The target is the bacterial autoinducer 2 import ATP-binding protein LsrA.

Target sequence: MNEPGIPPALELAGVSKRFGGLTVLDRLDLRLELSGMACILGPNGCGKTTLFNLITGALKPDEGTIRVYGARVGGLPPFEISRKGVGRKFQVPGIYPELTVAENIEVPLVAGGTGNGPLALLRRGGAAASHARRDELLDLCGLAAKAEHAVATISHGERQRLEIAMLLARGSRILLLDEPTAGMTALETQAICELVIELQRKHGRAVLLIEHDMGFVRALGCPIVVMVRGKMIAHGNYDEVSRDPAVIQSYLGRAR

Starting minibinder sequence: NLLKLVLAKVISEAAEQYGYSEEIMKRAEKAFNKILKDYGITKVYDDAESDRVLDLSMDYLNSQ

In silico complex, binder last:
């Protein structure tokens, strides 16, 4: 009996992380399907940032395995994990405030078209092909009208969409978004929500988000993982999670 | 003048190839500045020269 497996975009199995004896993640299991979306919800200090640091390779797991497209990555240096398609918002190199929006998108595009060694001068497309892809990303992320503006002059919400465009430009297929709506207006939050949904639904990206805003999480319509003190205490859709007694007791706080 | 943009491109390509770290970014910047000095380049005005400086900078960096 054979059952061919399609590996998920991301899988953590039994992952633990400790700092000086303090357990921050405790045998965490997490699965993000190909072109899937999941949201990590939990109070500050529950291990969400440590989780992203483990996935990107900024930290090494003490126990368990981390796989990206089926390949084990726990303990690899961050650039090797990035090469497998894992992109984290706010990674270095970051935004260049004195360059235009269009120029900031052009920067990561060069890495996708350039080989190593003496054949680099033979790469095809050059700046002209990069400009076409740049313009596609400007349209997708809703930044075409601001293409020639210096990034120093655009809003916080526009910078968030620019950073997502830059992740796409460098070829990221798994997007790790840490509180992408922080500091945004309601209209800006809606625009990011629509963009993230479109990237997952129409562009085949896998998306893992950390959030605190239940309204944004509800609007995404994706599976939710609730974490408290380094453990997953609930997993389900919005309706299941919002009604889970353990979630209400631990996360949604006091009645009054 | 496109010099800042080309430097940003050299740093980005080096980071994707070798990993991002302060060391790699400094090495990328050194390679870029060496190419400017060796070829007497003080300004870059078009895509062709931008691509040439990027390629020369990466060839130098990769030879180290």

Every structure and binding effect described here is computed, not measured.

## Step 1: A8->W

Does A8->W reduce how well the binder holds onto the target?

Yes, the predicted hold is greatly reduced, so the starting design remains the parent, the best design so far. In the binder's first helix, A8 rests against target Y96 and V107. The variant cannot be placed reliably on the target, probably because a space that fits a methyl group cannot take an indole ring.

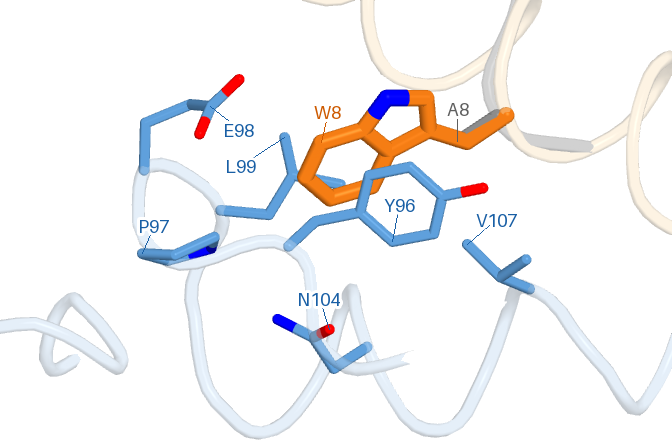
A8->W overlaid on the parent's pose near target Y96, L99 and V107, with the old side chain gray, the new one orange and target residues blue. These views use one predicted model apiece and draw its polar contacts as dashes; the discussion ignores those that don't recur across predictions.

## Step 2: S12->Y/E13->A/A15->L

Is the S12->Y/E13->A/A15->L variant a stronger binder?

Yes, it is predicted to be much stronger, and it becomes the parent. Binder S12 touches target V107 and hydrogen-bonds to its backbone. Tyrosine gives up that bond but spreads across target V107, P108 and A111. Binder L15 reaches target P93, where alanine has no lasting contact, while position 13 only grazes target V110 either way. Covering more nonpolar surface plausibly explains the gain, though no single substitution can take the credit.

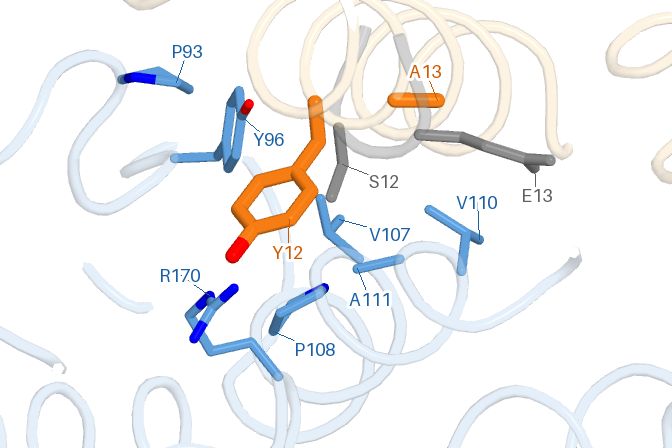
S12->Y and E13->A beside target V107, P108, V110 and A111.

## Step 3: L54->D

Evaluate L54->D: better binder, worse binder, or equivalent?

A far worse binder by prediction, and the parent stays. L54, in the binder's third helix, only brushes target V110, yet the variant has no dependable bound arrangement. So light a contact hardly explains the loss. A charge here may disturb the packing of the binder's own helices.

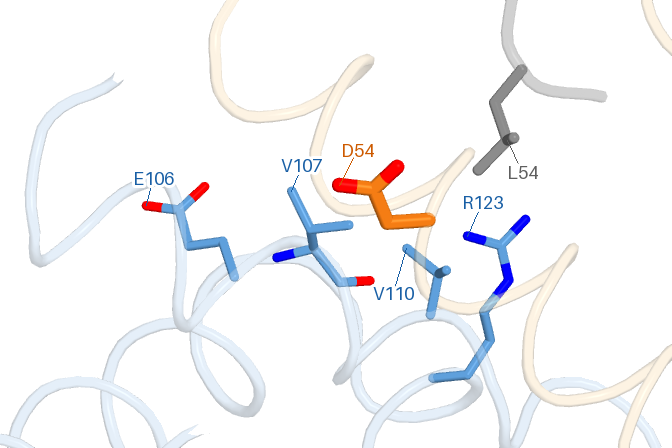
L54->D overlaid on the parent's pose near target E106, V110 and R123.

## Step 4: K9->E

What is the verdict on K9->E: tighter, looser, or the same binding?

Much looser in the model, so it is dropped. K9, in the binder's first helix, lies along target E106, V107 and V110 and forms a salt bridge with E106. No convincing complex emerges with glutamate, which likely turns that attraction into repulsion.

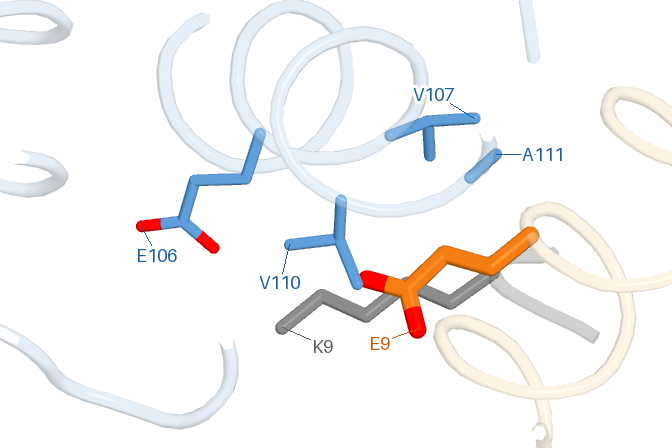
K9->E beside target E106, V107 and V110.

## Step 5: L5->K

What happens to binding when the binder carries L5->K?

Predicted binding deteriorates sharply, and the parent is kept. Binder L5, early in the first helix, leans on target E103. Lysine might seem a natural partner for that acid, but the variant finds no trustworthy position. The site may need leucine's nonpolar packing more than an opposite charge.

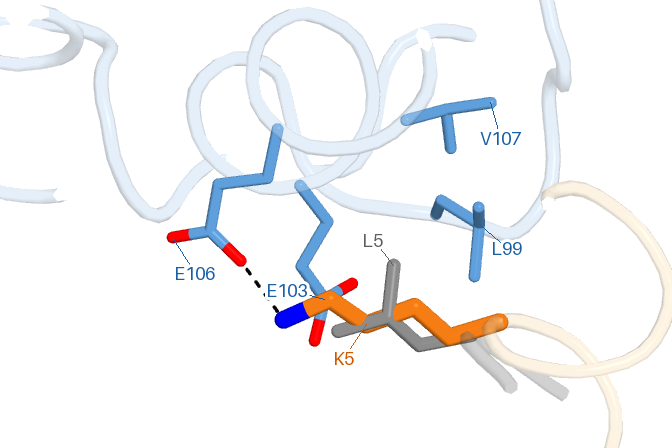
L5->K near target L99, E103 and E106.

## Step 6: L5->I/K9->R/E16->R

Does L5->I/K9->R/E16->R weaken the binder's hold?

Yes, the computed hold is far weaker, with no reliable placement, and the parent stays. Isoleucine changes the shape presented to target E103, and arginine keeps the positive charge beside target E106. Binder E16, however, touches target A111 and forms a salt bridge with target R170, so arginine there would bring like charges together. That reversal is a plausible cause, but it is not tested alone.

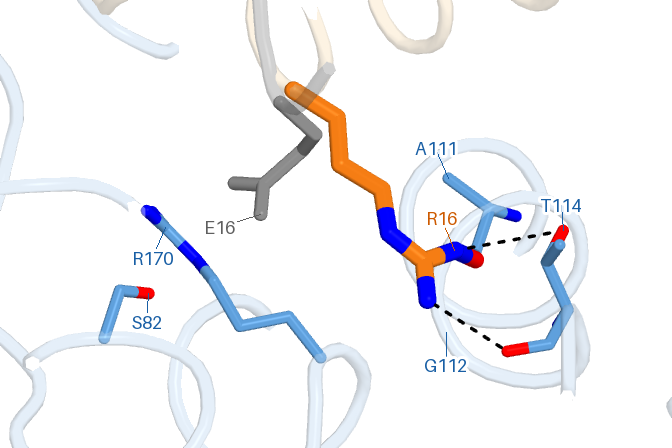
E16->R near target S82, A111 and R170.

## Step 7: Y20->D

Does Y20->D make a stronger binder?

Yes, it is predicted to be stronger and becomes the parent. In the loop after the binder's first helix, Y20 hydrogen-bonds to target S82 and touches Q91. Aspartate instead nestles against target F90 and Q91 and hydrogen-bonds to the backbone of Q91 and V92. A short carboxylate is well suited to accepting bonds from backbone amides, which may anchor this loop.

The binder also shifts: its L15 moves from target P93 to F90, its E16 gains a hydrogen bond to target S82, and its L54 settles onto target V110.

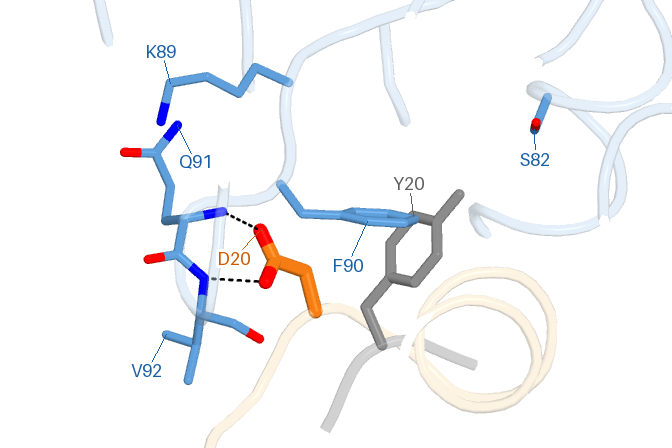
Y20->D beside target S82, F90, Q91 and V92.

## Step 8: A8->P/Y12->A/D20->Y

Is A8->P/Y12->A/D20->Y better, worse, or equivalent?

It is computed to be far worse and is set aside. Binder P8 keeps alanine's contacts with target Y96 and V107, though proline tends to strain a helix. Binder Y12, which in the parent spans target F90, V107, P108, A111 and R170, shrinks to an alanine that scarcely reaches V107. Binder Y20 loses the backbone bonds, lying against target F79 and F90 and hydrogen-bonding to R170 as the binder shifts. Any of the three could contribute.

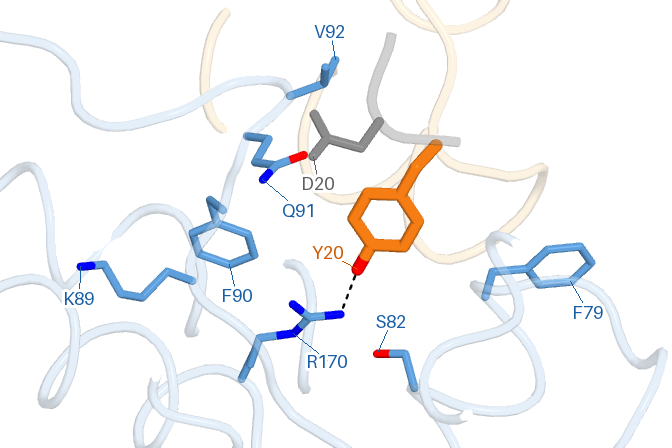
D20->Y among target F79, F90, Q91, V92 and R170.

## Step 9: K4->D/L5->I/Y12->M

Give a verdict on K4->D/L5->I/Y12->M: tighter, looser, or the same?

Much looser by prediction, with no credible complex, so the parent stands. K4, in the binder's first helix, forms a salt bridge with target E98, which aspartate would be expected to repel. Isoleucine alters the shape beside target E103, and methionine removes the ring at binder position 12. Their effects cannot be separated.

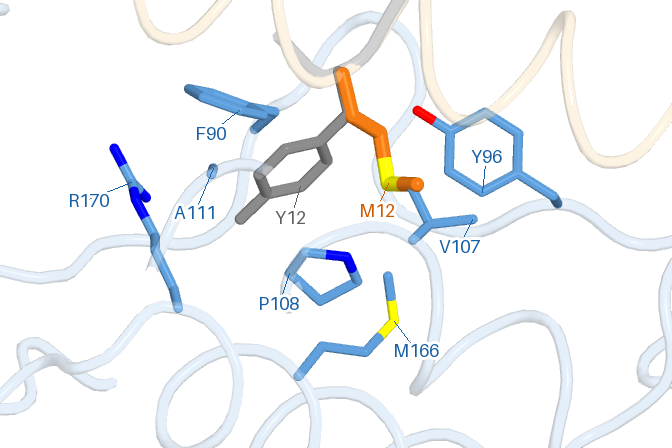
Y12->M overlaid on the parent's pose near target F90, V107, P108 and R170.

## Step 10: Y12->A

How does binding respond to Y12->A alone?

Modelled binding deteriorates, and tyrosine is kept. Its broad contact with target F90, V107, P108, A111 and R170 gives way to glancing touches on F90, Y96, V107 and A111. Binder L54 also loses its packing against target V110, and binder D47 comes near the like-charged target E106. Alanine seems too small to fill the site. The loss is milder than in step 8, suggesting that the other substitutions there add to the damage.

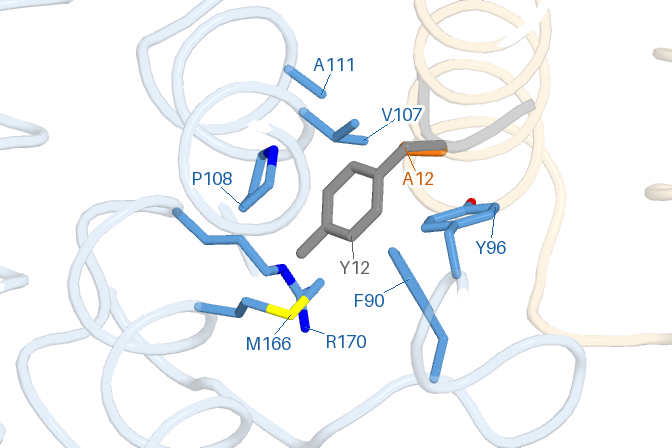
Y12->A beside target F90, Y96, V107 and A111.

## Step 11: N1->D/L2->K/Y12->H

Does N1->D/L2->K/Y12->H loosen the hold on the target?

No, the predicted hold is about the same, and the parent is retained. Binder positions 1 and 2 make no lasting contact before or after. Binder H12 keeps tyrosine's contacts with target F90, V107, P108 and R170, missing only A111. A flat ring appears to supply most of what this site needs.

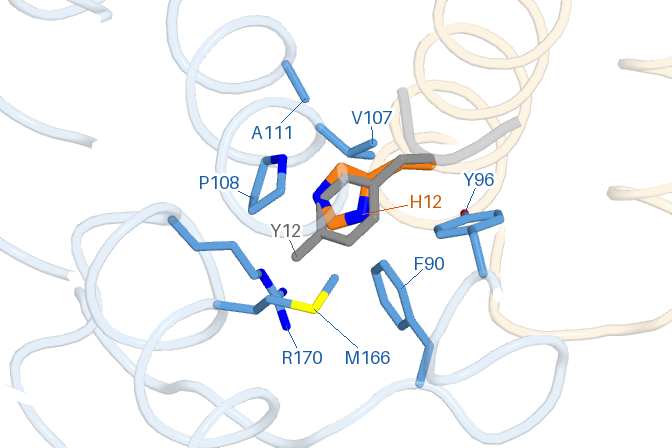
Y12->H beside target F90, V107, P108 and R170.

## Step 12: L5->D/K9->Y/D20->H

Evaluate L5->D/K9->Y/D20->H: better, worse, or equivalent?

Far worse in the model, and it is discarded. No bound arrangement can be trusted, so the parent offers the only clues. Binder D5 would put an acid against target E103, binder Y9 removes the positive charge near target E106, and binder H20 may not reproduce the bonds to the target backbone at Q91 and V92.

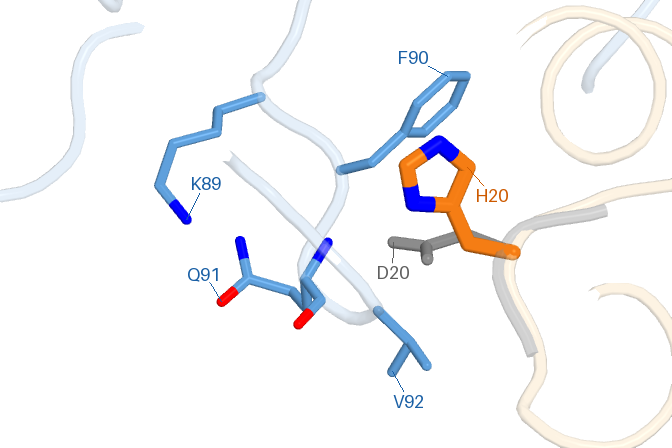
D20->H overlaid on the parent's pose near target F90, Q91 and V92.

## Step 13: K43->E

Is binding tighter, looser, or the same with K43->E?

About the same by prediction, so the parent stays. Position 43 lies in a binder loop where neither residue steadily meets the target, which probably explains why this charge reversal is tolerated.

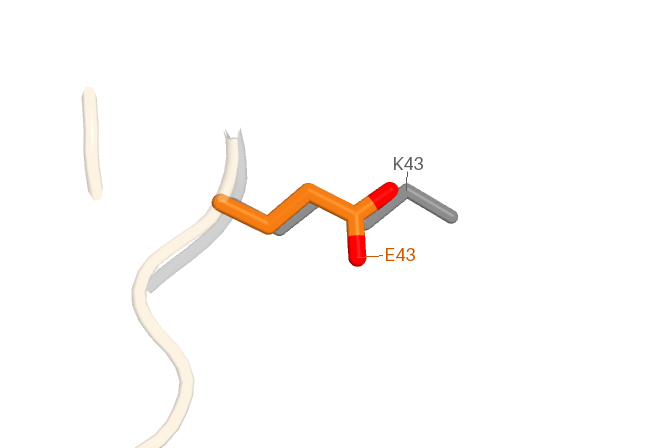
K43->E, with no target residue near enough to draw.

## Step 14: I11->K/D20->Y/Y45->D

What happens to binding with I11->K/D20->Y/Y45->D?

It is predicted to deteriorate, and the parent is kept. Binder position 11 loses its faint contact with target P93 and Y96, while loop position 45 has no steady contact either way. Binder Y20 trades the backbone bonds for contact with target P78, F79 and S82, including a hydrogen bond to S82.

The binder shifts, and its Y12 gains a hydrogen bond to target R170, but its L15, E16 and L54 lose the contacts acquired in step 7. Undoing that step could account for the decline, though the other substitutions may contribute.

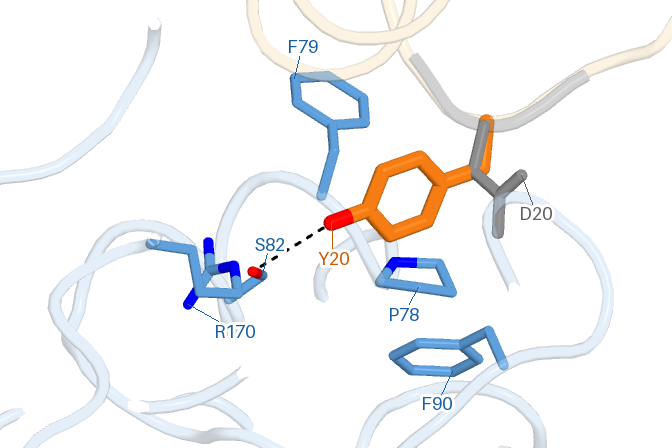
D20->Y near target P78, F79 and S82, with the parent overlaid on the new pose.

## Step 15: K4->W/Y12->I/L15->Y

Is the K4->W/Y12->I/L15->Y variant a stronger binder?

No, it is predicted to be much weaker, lacks a dependable placement, and is dropped. Tryptophan cannot keep the salt bridge to target E98, isoleucine replaces a flat ring with a branched chain, and tyrosine may crowd target F90 where binder L15 fits. Which matters most is unresolved.

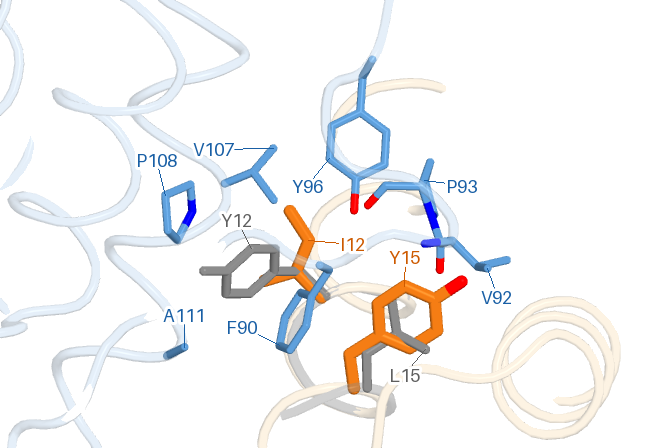
Y12->I and L15->Y overlaid on the parent's pose near target F90, P93 and V107.

## Step 16: D20->L

Does D20->L give a better, worse, or equivalent binder?

A worse one by computation, so aspartate stays. Leucine is similar in shape, but its side chain cannot hydrogen-bond to the backbone of target Q91 and V92, and it only skims V92. Binder L15 returns from target F90 to P93, binder E16 loses its bond to target S82, and binder L54 eases off target V110. This supports the idea that aspartate's hydrogen bonds help seat the whole binder.

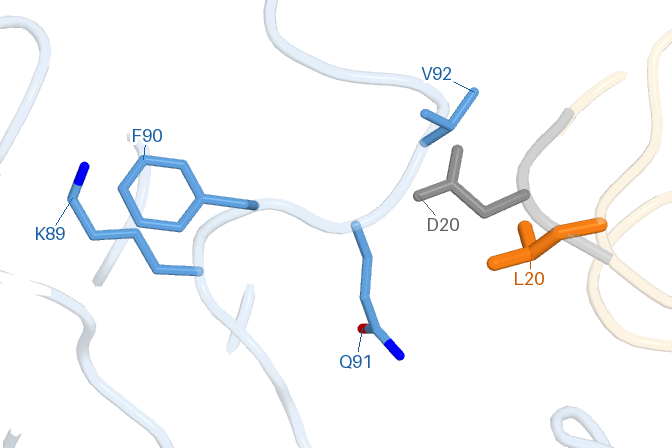
D20->L beside target F90, Q91 and V92.

## What the predictions favor

The best design is that of step 7, carrying S12->Y/E13->A/A15->L/Y20->D. It is predicted to bind far better than the start, with a confidently modelled interface.

Final sequence: NLLKLVLAKVIYAALEQYGDSEEIMKRAEKAFNKILKDYGITKVYDDAESDRVLDLSMDYLNSQ

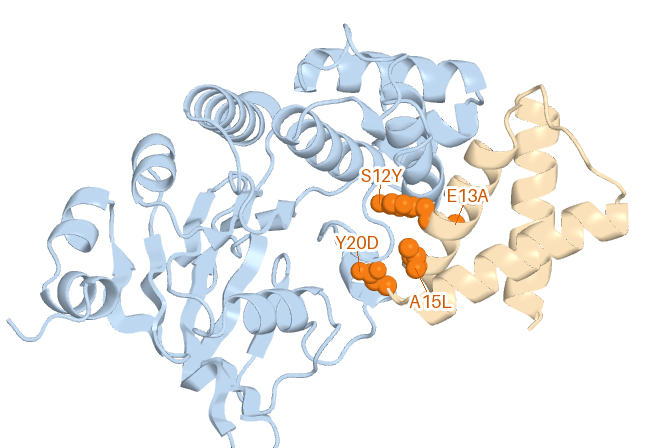
The final complex, with the target pale blue, the binder pale orange and the side chains that differ from the start as orange spheres.

The predictions favor a binder helix laid across the target's nonpolar patch around V107. On the binder, that means a small residue at 8, a ring such as tyrosine or histidine at 12, and leucine at 5. Leucine also appears to suit 15, although it is never tested alone. Around these, binder K4, K9 and E16 complement target E98, E106 and R170, with the clearest evidence for K9.

Beyond that helix, the models prefer aspartate at binder position 20, bonded to the target backbone at Q91 and V92, and leucine at 54. They disfavor bulk at 8, a charge at 5 or 54, an acid at 9, alanine at 12, and tyrosine or leucine at 20.